# Substitutions in a minibinder against an RHS repeat protein

The target is an RHS repeat-associated core domain-containing protein from Enterobacterales.

Target sequence: MHPDPIGLAGGINLYSYVPNPLSWSDPLGLKPCAPTGEFDRINVGKVYRVIRPDEDPLSGLFSLNPNNIKTAAGHVTSGSRSPSQFISATKDLSIAEKWTAKTGNRIVEIDLNKVPGGAIDISSPKGLDLLGNDFARRLAKGSAEVLFDAPVPAGAINIIK

Starting minibinder: GPTLAERQLLAMAALADEIAPGHPLDAAYAEPGPDYYELLRLVDQHMRIVAAARARGREPDEDNPDYQRFLRRYRRLLRRRQ

This is the structural model for those sequences.
């Protein structure tokens, strides 16, 4: 579990957590705000997620911590250490297959046509530039990553394992 | 081709995938543990050194004392995993 000495970030005084964003890099995802409005959204096509054993795709997909507001770069680099409001997926089935080969977990296909708001494209050339952090760019590019900032409805999800 | 800083960052990203397979998407499946957190601290140290050198109009090189200290910490992490 990530100790959160700035655990006030999620609901109390968020503006105190956003220093000068043009010069700030946050590889550990400690910033309280994720300005997703600058990223492009993908609203068509398919993306893939290797799901945890506790996830139930028949109920939909939900973030582990909807109240822990992170930047996209913070989410990408901190992962399970500091679960966030985001749900990760990849544009590339072969990447999901590589990870399932390591873990044995199921792969779901998500039909973006059926996801209100689509997915945030953090791995396009524009998305990589917006991450603001070379390590996050390398990881997101290598994962062909997209993020959902809202629950993924069950009707959009197919288990394709 | 890639600069020294870019090559080093690529190596650290590859190590992150080795320590916590699928971490960017599936961190819950590969609990990162102390080695991954040390790697994140090394990434931060590396980024700060690169930024400082570039603020002076230079690329970091192998003779930079801060970079040498960073490399020693990074190599210690690598040896610990052998």
């Amino acid at each position: 579990m990530h100790p959160d000495p700035i655990g006030l970030a999620g609901g109390i005084n968020l503006y105190s957590y956003v220093p000068n964003p043009l010069s700030w890099s946050d590889p550990l995802g400690l910033k309280p705000c994720a300005p997703t409005g600058e990223f492009d959204r993908i609203n068509v096509g398919k993306v893939y997620r290797v799901i945890r054993p506790d996830e139930d795709p028949l109920s939909g997909l939900f973030s582990l911590n909807p109240n822990n507001i992170k930047t996209a770069a913070g989410h990408v680099t901190s992962g399970s250490r500091s679960p966030s409001q985001f749900i990760s997926a990849t544009k590339d089935l072969s990447i999901a297959e590589k990870w399932t080969a390591k873990t044995g977990n199921r792969i779901v296909e998500i039909d973006l046509n059926k996801v209100p708001g689509g997915a945030i494209d953090i791995s396009s050339p524009k998305g990589l530039d917006l991450l603001g952090n070379d390590f996050a760019r390398r990881l997101a590019k290598g994962s062909a990553e997209v993020l959902f900032d809202a629950p993924v409805p069950a009707g959009a999800i197919n288990i394709i394992k | 081709g890639p600069t020294l800083a870019e090559r080093q960052l690529l190596a650290m990203a590859a190590l992150a995938d080795e320590i916590a397979p699928g971490h960017p998407l599936d961190a819950a499946y590969a609990e990162p543990g102390p080695d991954y957190y040390e790697l994140l601290r090394l990434v931060d140290q590396h980024m700060r050194i690169v930024a400082a050198a570039r603020a002076r109009g230079r690329e970091p090189d192998e003779d930079n004392p801060d970079y040498q200290r960073f490399l020693r910490r990074y190599r210690r992490l690598l040896r610990r995993r052998q």

Every structure and binding outcome described here is computed, not measured.

## 1. Leu10→Asp

Leu10→Asp, in the binder's first helix, is predicted to boost binding greatly. The starting design cannot be placed reliably on the target, whereas this mutant docks with Asp10 in a salt bridge to target Arg138. Leucine cannot offer that charge pairing, which probably anchors the helix. The mutant becomes the current lead.

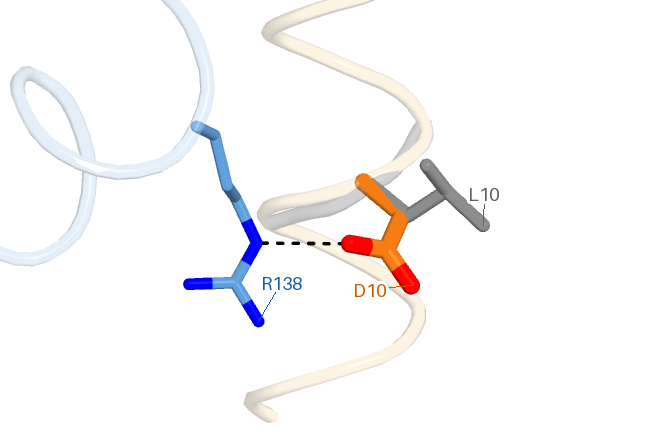
Leu10→Asp beside target Arg138, with the old side chain gray, the new one orange and the target blue. Each close-up shows one of several predicted models, with close polar atoms joined by dashes; only those that persist from model to model count as bonds in the text.

## 2. Ala13→Trp

Ala13→Trp, a helical turn further along, is computed to be strongly unfavorable and is dropped. Alanine rests against target Phe135 and Arg138, but with tryptophan no dependable complex emerges. The indole ring probably needs more room than this spot allows.

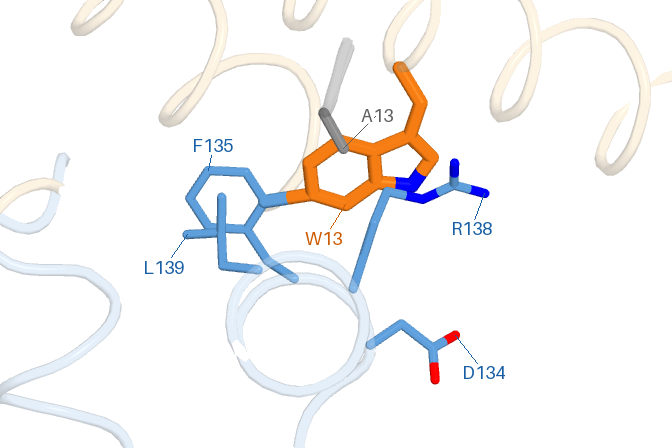
Ala13→Trp with target Asp134, Phe135, Arg138 and Leu139.

## 3. His23→Arg

In the binder's loop, His23→Arg leaves predicted binding about the same. Histidine hydrogen-bonds to the backbone of target Ser78 and Gly79. In a shifted pose, arginine instead bonds to the target's Val76 backbone and Ser143 and lies against Leu139. The exchange appears even, and the current lead stands.

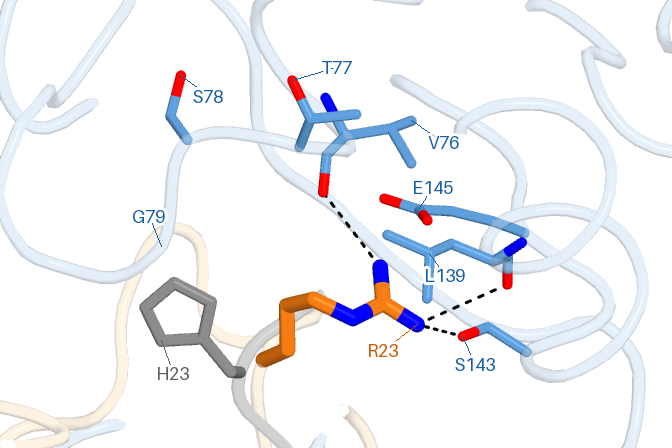
His23→Arg with target Val76, Ser78, Gly79, Leu139 and Ser143.

## 4. Ala13→Met

Ala13→Met comes out far behind in the prediction. Alanine's fit against target Phe135 and Arg138 gives way to an uncertain placement of the whole binder. Even a flexible side chain seems too large here, so alanine stays.

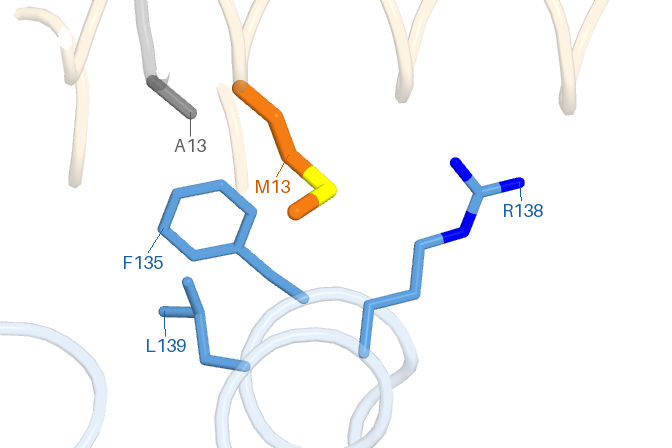
Ala13→Met with target Phe135, Arg138 and Leu139.

## 5. Asp17→Trp + Leu25→Met + Tyr37→Gln

Asp17→Trp + Leu25→Met + Tyr37→Gln is computed to be roughly neutral and is not kept. As the binder shifts, position 17 in its first helix trades salt bridges with target Lys98 and Lys102 for packing against Trp99, Gly142 and Ser143 and a backbone hydrogen bond to Lys102. Binder Met25 retains only leucine's contacts with target Ser88 and Thr90, while Gln37, in the second helix, loses tyrosine's hold on target Ile6 and Arg81. Gains and losses may cancel.

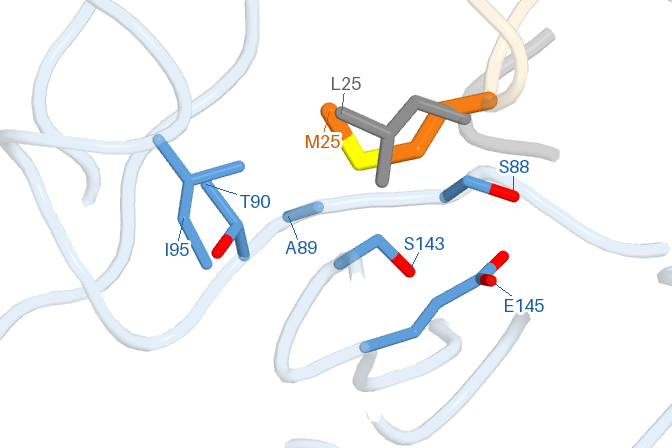
Leu25→Met with target Ser88, Thr90, Ser143 and Glu145.

## 6. Asp10→Ala

Asp10→Ala is predicted to diminish binding sharply. The salt bridge to target Arg138 disappears, along with any well-defined docking. Since alanine and leucine both leave the binder unsettled, the carboxylate itself probably matters. The current lead keeps Asp10.

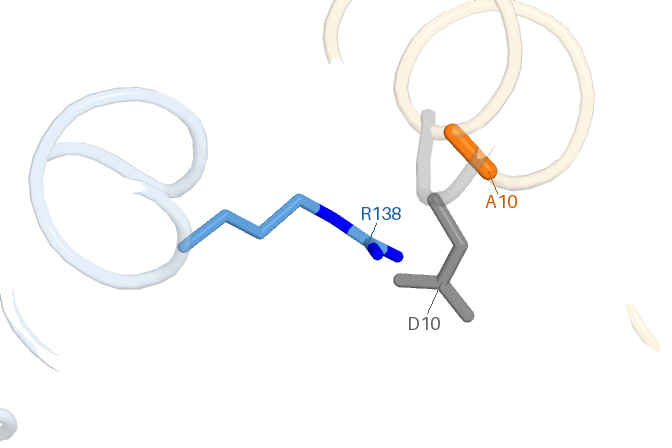
Asp10→Ala beside target Arg138.

## 7. Ala27→Phe

The loop substitution Ala27→Phe comes out about level in the prediction. Phenylalanine keeps alanine's contact with target Val50 and also reaches Trp99. The added hydrophobic contact brings no evident benefit, and the current lead is unchanged.

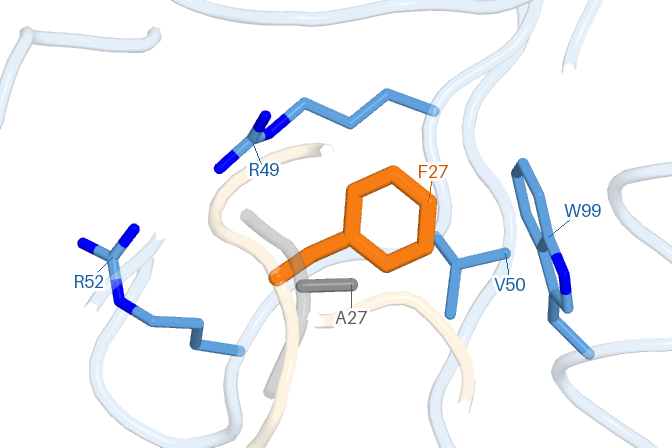
Ala27→Phe with target Arg49, Val50, Arg52 and Trp99.

## 8. Asp26→Asn + Glu31→Ala + Asp44→Ala

Asp26→Asn + Glu31→Ala + Asp44→Ala is computed to be highly unfavorable and is discarded. In the current lead, loop residue Asp26 forms a salt bridge with target Arg49, touches His75 and bonds to the Ser88 backbone. Binder Glu31 and Asp44 only graze target Arg81 and Gly11, respectively. The mutant has no reliable binding mode. Losing Asp26's charge is the likeliest cause, but it is not tested alone.

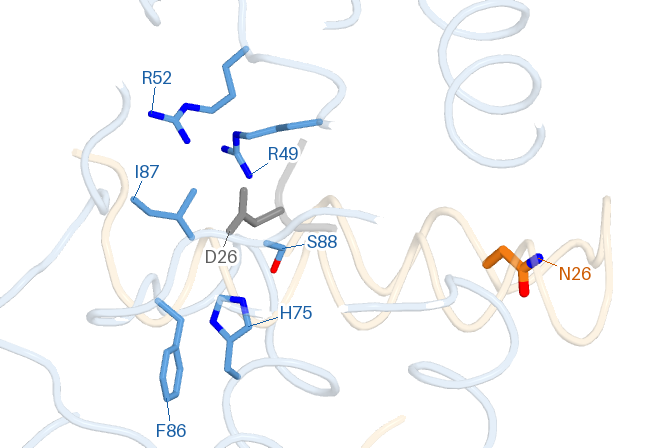
Asp26→Asn overlaid on the earlier design's pose, with target Arg49, Arg52, His75 and Ser88.

## 9. Asp17→Arg + Gly22→Ala + Tyr37→Asp

Predicted binding hardly changes with Asp17→Arg + Gly22→Ala + Tyr37→Asp, so the current lead remains. The pose shifts, and binder Arg17 meets target Leu139 and Ser143 in place of Lys98 and Lys102. Binder position 22 still brushes target Trp99, while position 37 exchanges packing against target Ile6 and Arg81 for a faint contact with Ser80. Again, Asp17's salt bridges look replaceable.

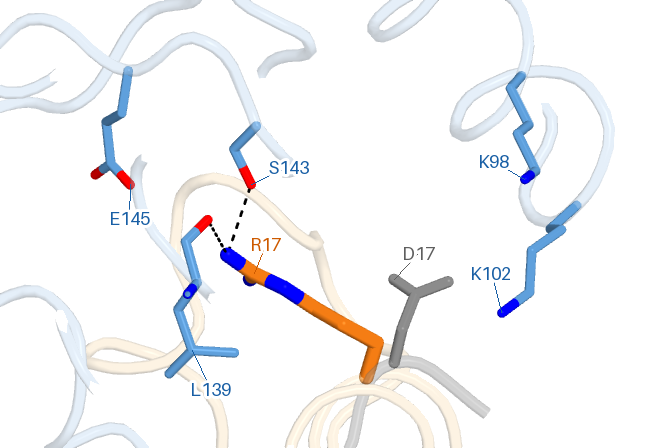
Asp17→Arg with target Lys98, Lys102, Leu139 and Ser143.

## 10. Leu25→Gly

Leu25→Gly comes out ahead in the prediction and becomes the current lead. Leucine lies against target Ser88, Thr90, Ser143 and Glu145, with its backbone bonded to Arg49. Glycine merely skims target His75, Val76, Gly79 and Ser80. However, the binder moves: its His23 leaves target Ser78 and Gly79 for Ser88 and Ala89, and its Leu9 gains target Phe135. Removing a side chain may let the loop settle more closely.

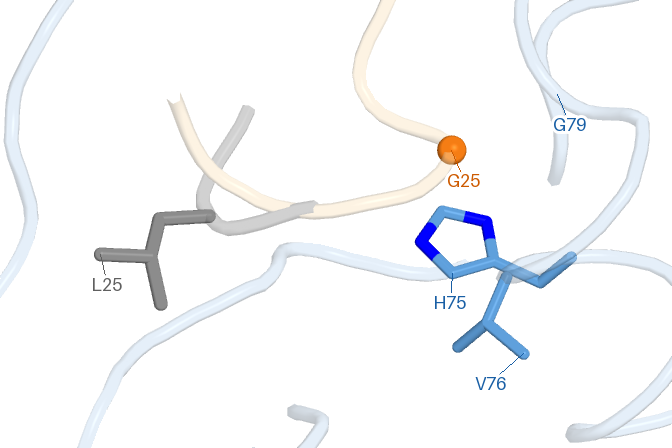
Leu25→Gly, with the old binder overlaid on the new pose, near target His75, Val76 and Gly79.

## 11. Gly33→Asn

Gly33→Asn, late in the loop, is computed to be favorable and is carried forward. Neither residue contacts the target consistently, so direct interactions do not explain the gain. The pose does shift, bringing binder Tyr29 against target Leu64, perhaps through a change in loop shape.

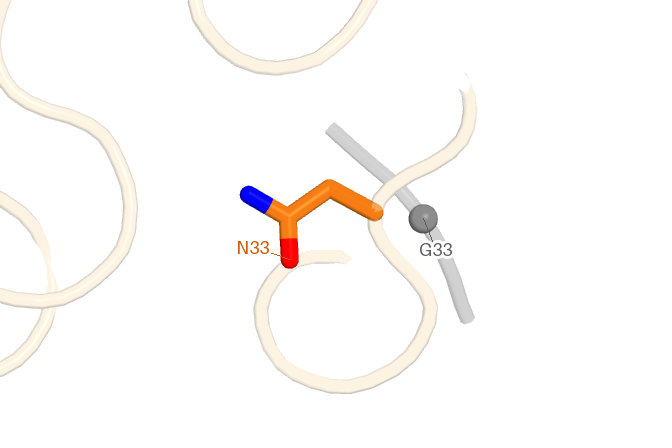
Gly33→Asn, with no target residue near enough to draw.

## 12. Glu6→Asp + Gly22→Ala + Gly25→Arg

Glu6→Asp + Gly22→Ala + Gly25→Arg is predicted to diminish binding and is set aside. All three original residues touch the target only lightly. Now Asp6 pairs with target Arg138, Ala22 meets target Thr103, and Arg25 lodges against target His75, Val76 and Ser88, adding hydrogen bonds and a salt bridge to Glu145. Meanwhile, binder Pro21 loses target Trp99 and Lys102, and binder His23 loses target Arg49. Refilling position 25 may disturb its neighbors, though the three effects cannot be separated.

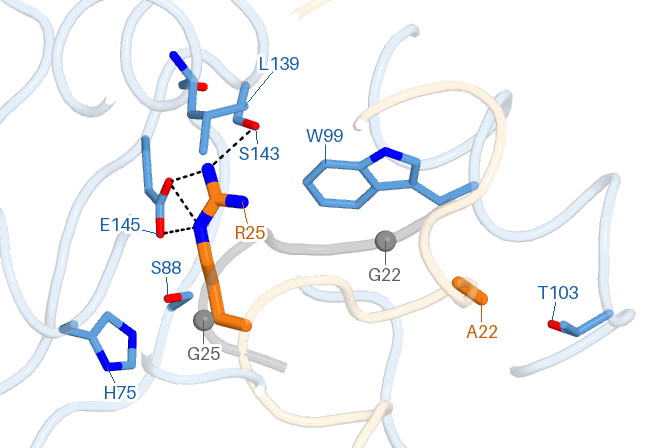
Gly25→Arg + Gly22→Ala with target His75, Ser88, Trp99, Thr103 and Glu145.

## 13. Leu9→Gln

With Leu9→Gln in the first helix, the mutant comes out far behind in the prediction. Leucine nestles against target Phe135 and Arg138, whereas glutamine makes only glancing contact with Asp134 and Phe135. A polar amide probably suits this aromatic patch poorly. Leucine is retained.

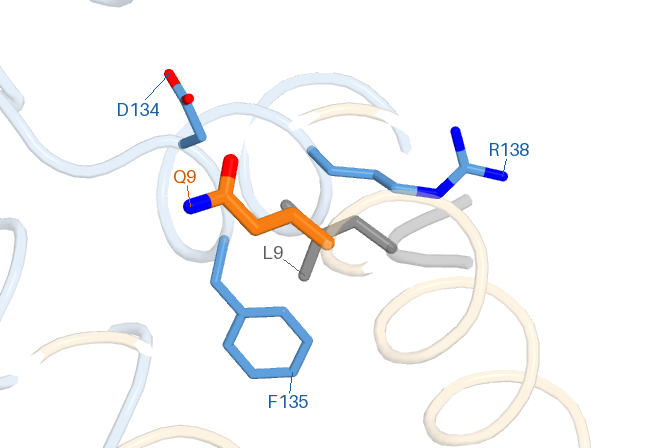
Leu9→Gln with target Asp134, Phe135 and Arg138.

## 14. Ala13→Gln

Ala13→Gln is computed to be very unfavorable and is rejected. Glutamine preserves alanine's contact with target Arg138 and adds a hydrogen bond to its backbone, so the contacts alone do not explain the loss. Together with tryptophan and methionine, it suggests a size limit regardless of polarity.

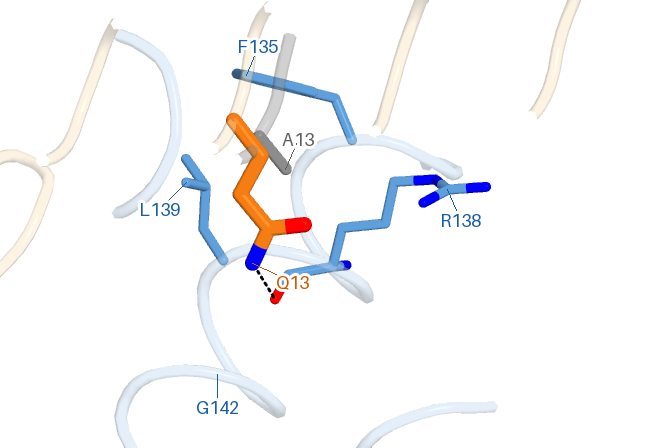
Ala13→Gln with target Phe135, Arg138, Leu139 and Gly142.

## 15. Asp10→Val + Gly22→Met + Tyr36→Gln

Asp10→Val + Gly22→Met + Tyr36→Gln is predicted to diminish binding severely, leaving the current lead in place. Beforehand, Asp10 pairs with target Arg138, Gly22 grazes target Trp99, and Tyr36 leans on target Ser80. Afterward, the binder cannot be positioned with confidence. The lost salt bridge could suffice, as Asp10→Ala suggests, although the other substitutions may contribute.

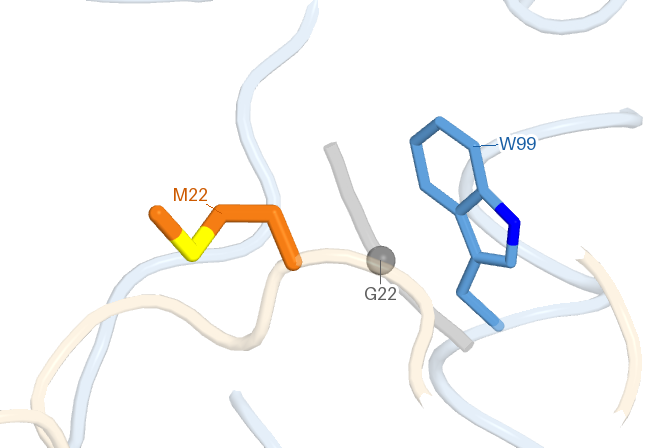
Gly22→Met overlaid on the earlier design's pose, beside target Trp99.

## 16. Glu6→Tyr + Ala28→Ser + Tyr37→Asp

Glu6→Tyr + Ala28→Ser + Tyr37→Asp is predicted to boost binding, and all three enter the current lead. Position 6 goes from a marginal contact with target Arg138 to a hydrogen bond through its own backbone. Binder Ala28 and Tyr37 both rest against target Ser80. In their place, Ser28 forms backbone-to-backbone hydrogen bonds with target Arg81 and Ser82, and Asp37 bonds to Ser80's side chain and backbone. The backbone of binder Asn33 also bonds to Ser80. This polar network plausibly suits the serine-rich target loop, but no single substitution can take the credit.

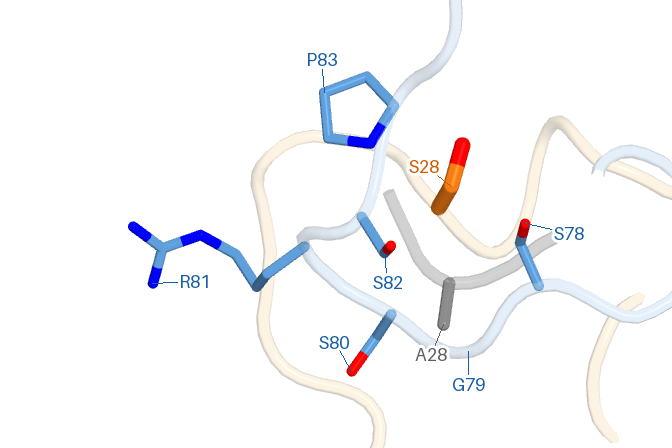
Ala28→Ser, with the old binder overlaid on the new pose, beside the target loop from Ser78 to Pro83.

## 17. Ala30→Leu

Ala30→Leu, in the loop, is computed to be unfavorable and is not adopted. Alanine scarcely reaches target Arg81, while leucine sits against target Arg52. Binder Tyr29 loses its own contact with Arg52, Ser28 its bond to target Arg81, and Pro24 its contact with target Trp99. The larger side chain seems to displace more useful interactions.

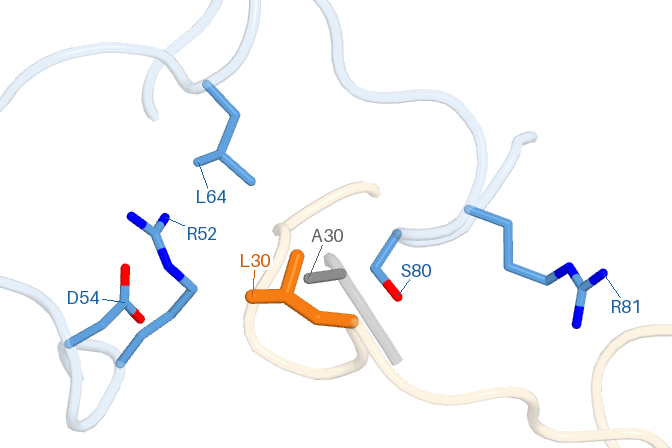
Ala30→Leu with target Arg52, Asp54, Leu64 and Arg81.

## 18. Asp26→Lys + Ser28→Thr + Val43→Ala

Asp26→Lys + Ser28→Thr + Val43→Ala comes out behind in the prediction, and the current lead holds. Lys26 touches target Gly79 instead of pairing with Arg49, and Thr28 meets target Val50 instead of bonding to Arg81 and Ser82. Position 43, in the second helix, keeps its contact with target Phe135, but binder His23 loses target Arg49 and Val50. Charge reversal and lost backbone bonds are both plausible causes.

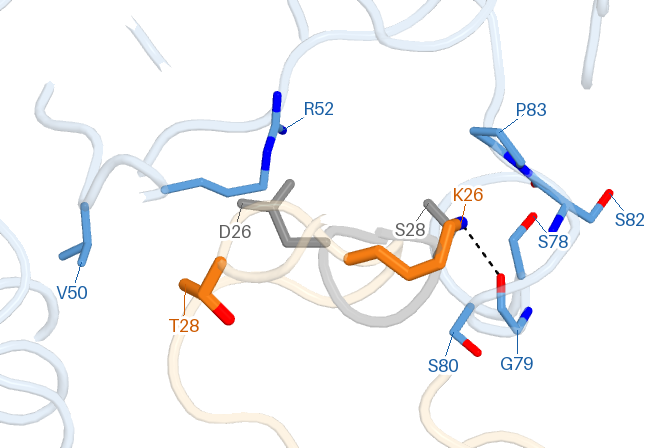
Asp26→Lys + Ser28→Thr with target Val50, Arg52, Gly79, Ser80 and Ser82.

## The best design and what the target favors

The best design in the series is: GPTLAYRQLDAMAALADEIAPGHPGDASYAEPNPDYDELLRLVDQHMRIVAAARARGREPDEDNPDYQRFLRRYRRLLRRRQ

It carries Glu6→Tyr + Leu10→Asp + Leu25→Gly + Ala28→Ser + Gly33→Asn + Tyr37→Asp. It comes out far ahead of the start in the prediction, with a confidently modelled interface.

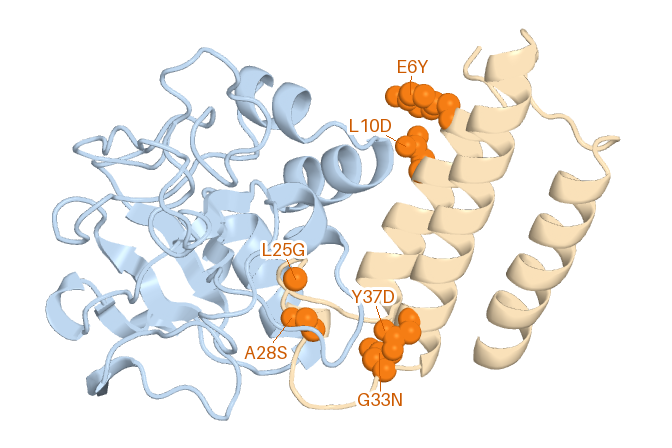
The final complex, with the target pale blue, the binder pale orange and side chains that differ from the start as orange spheres.

On the binder's first helix, the predictions favor three features facing target Phe135 and Arg138: hydrophobic Leu9, acidic Asp10 and small Ala13. Single substitutions support each. Binder Asp17 engages target Trp99 and Lys102 but appears more tolerant of change.

In the binder's loop, the predictions favor glycine at 25 and asparagine at 33. His23 and Pro24 make broad contact around target Ser88 and Trp99, and Tyr29 lies against target Arg52, Asp54 and Leu64. An acid at 26 for target Arg49 also appears preferred, as do Ser28 and the second helix's Asp37 for hydrogen bonding to target Ser80 through Ser82, though this evidence comes from combined substitutions. Binder Leu40 and Val43 add nonpolar contact with target Thr77 and Phe135.

The predictions argue against a polar residue at 9, loss of the acid at 10 and probably at 26, anything larger than alanine at 13, and leucine at 30. They give little reward to added contacts that come at the expense of neighboring ones.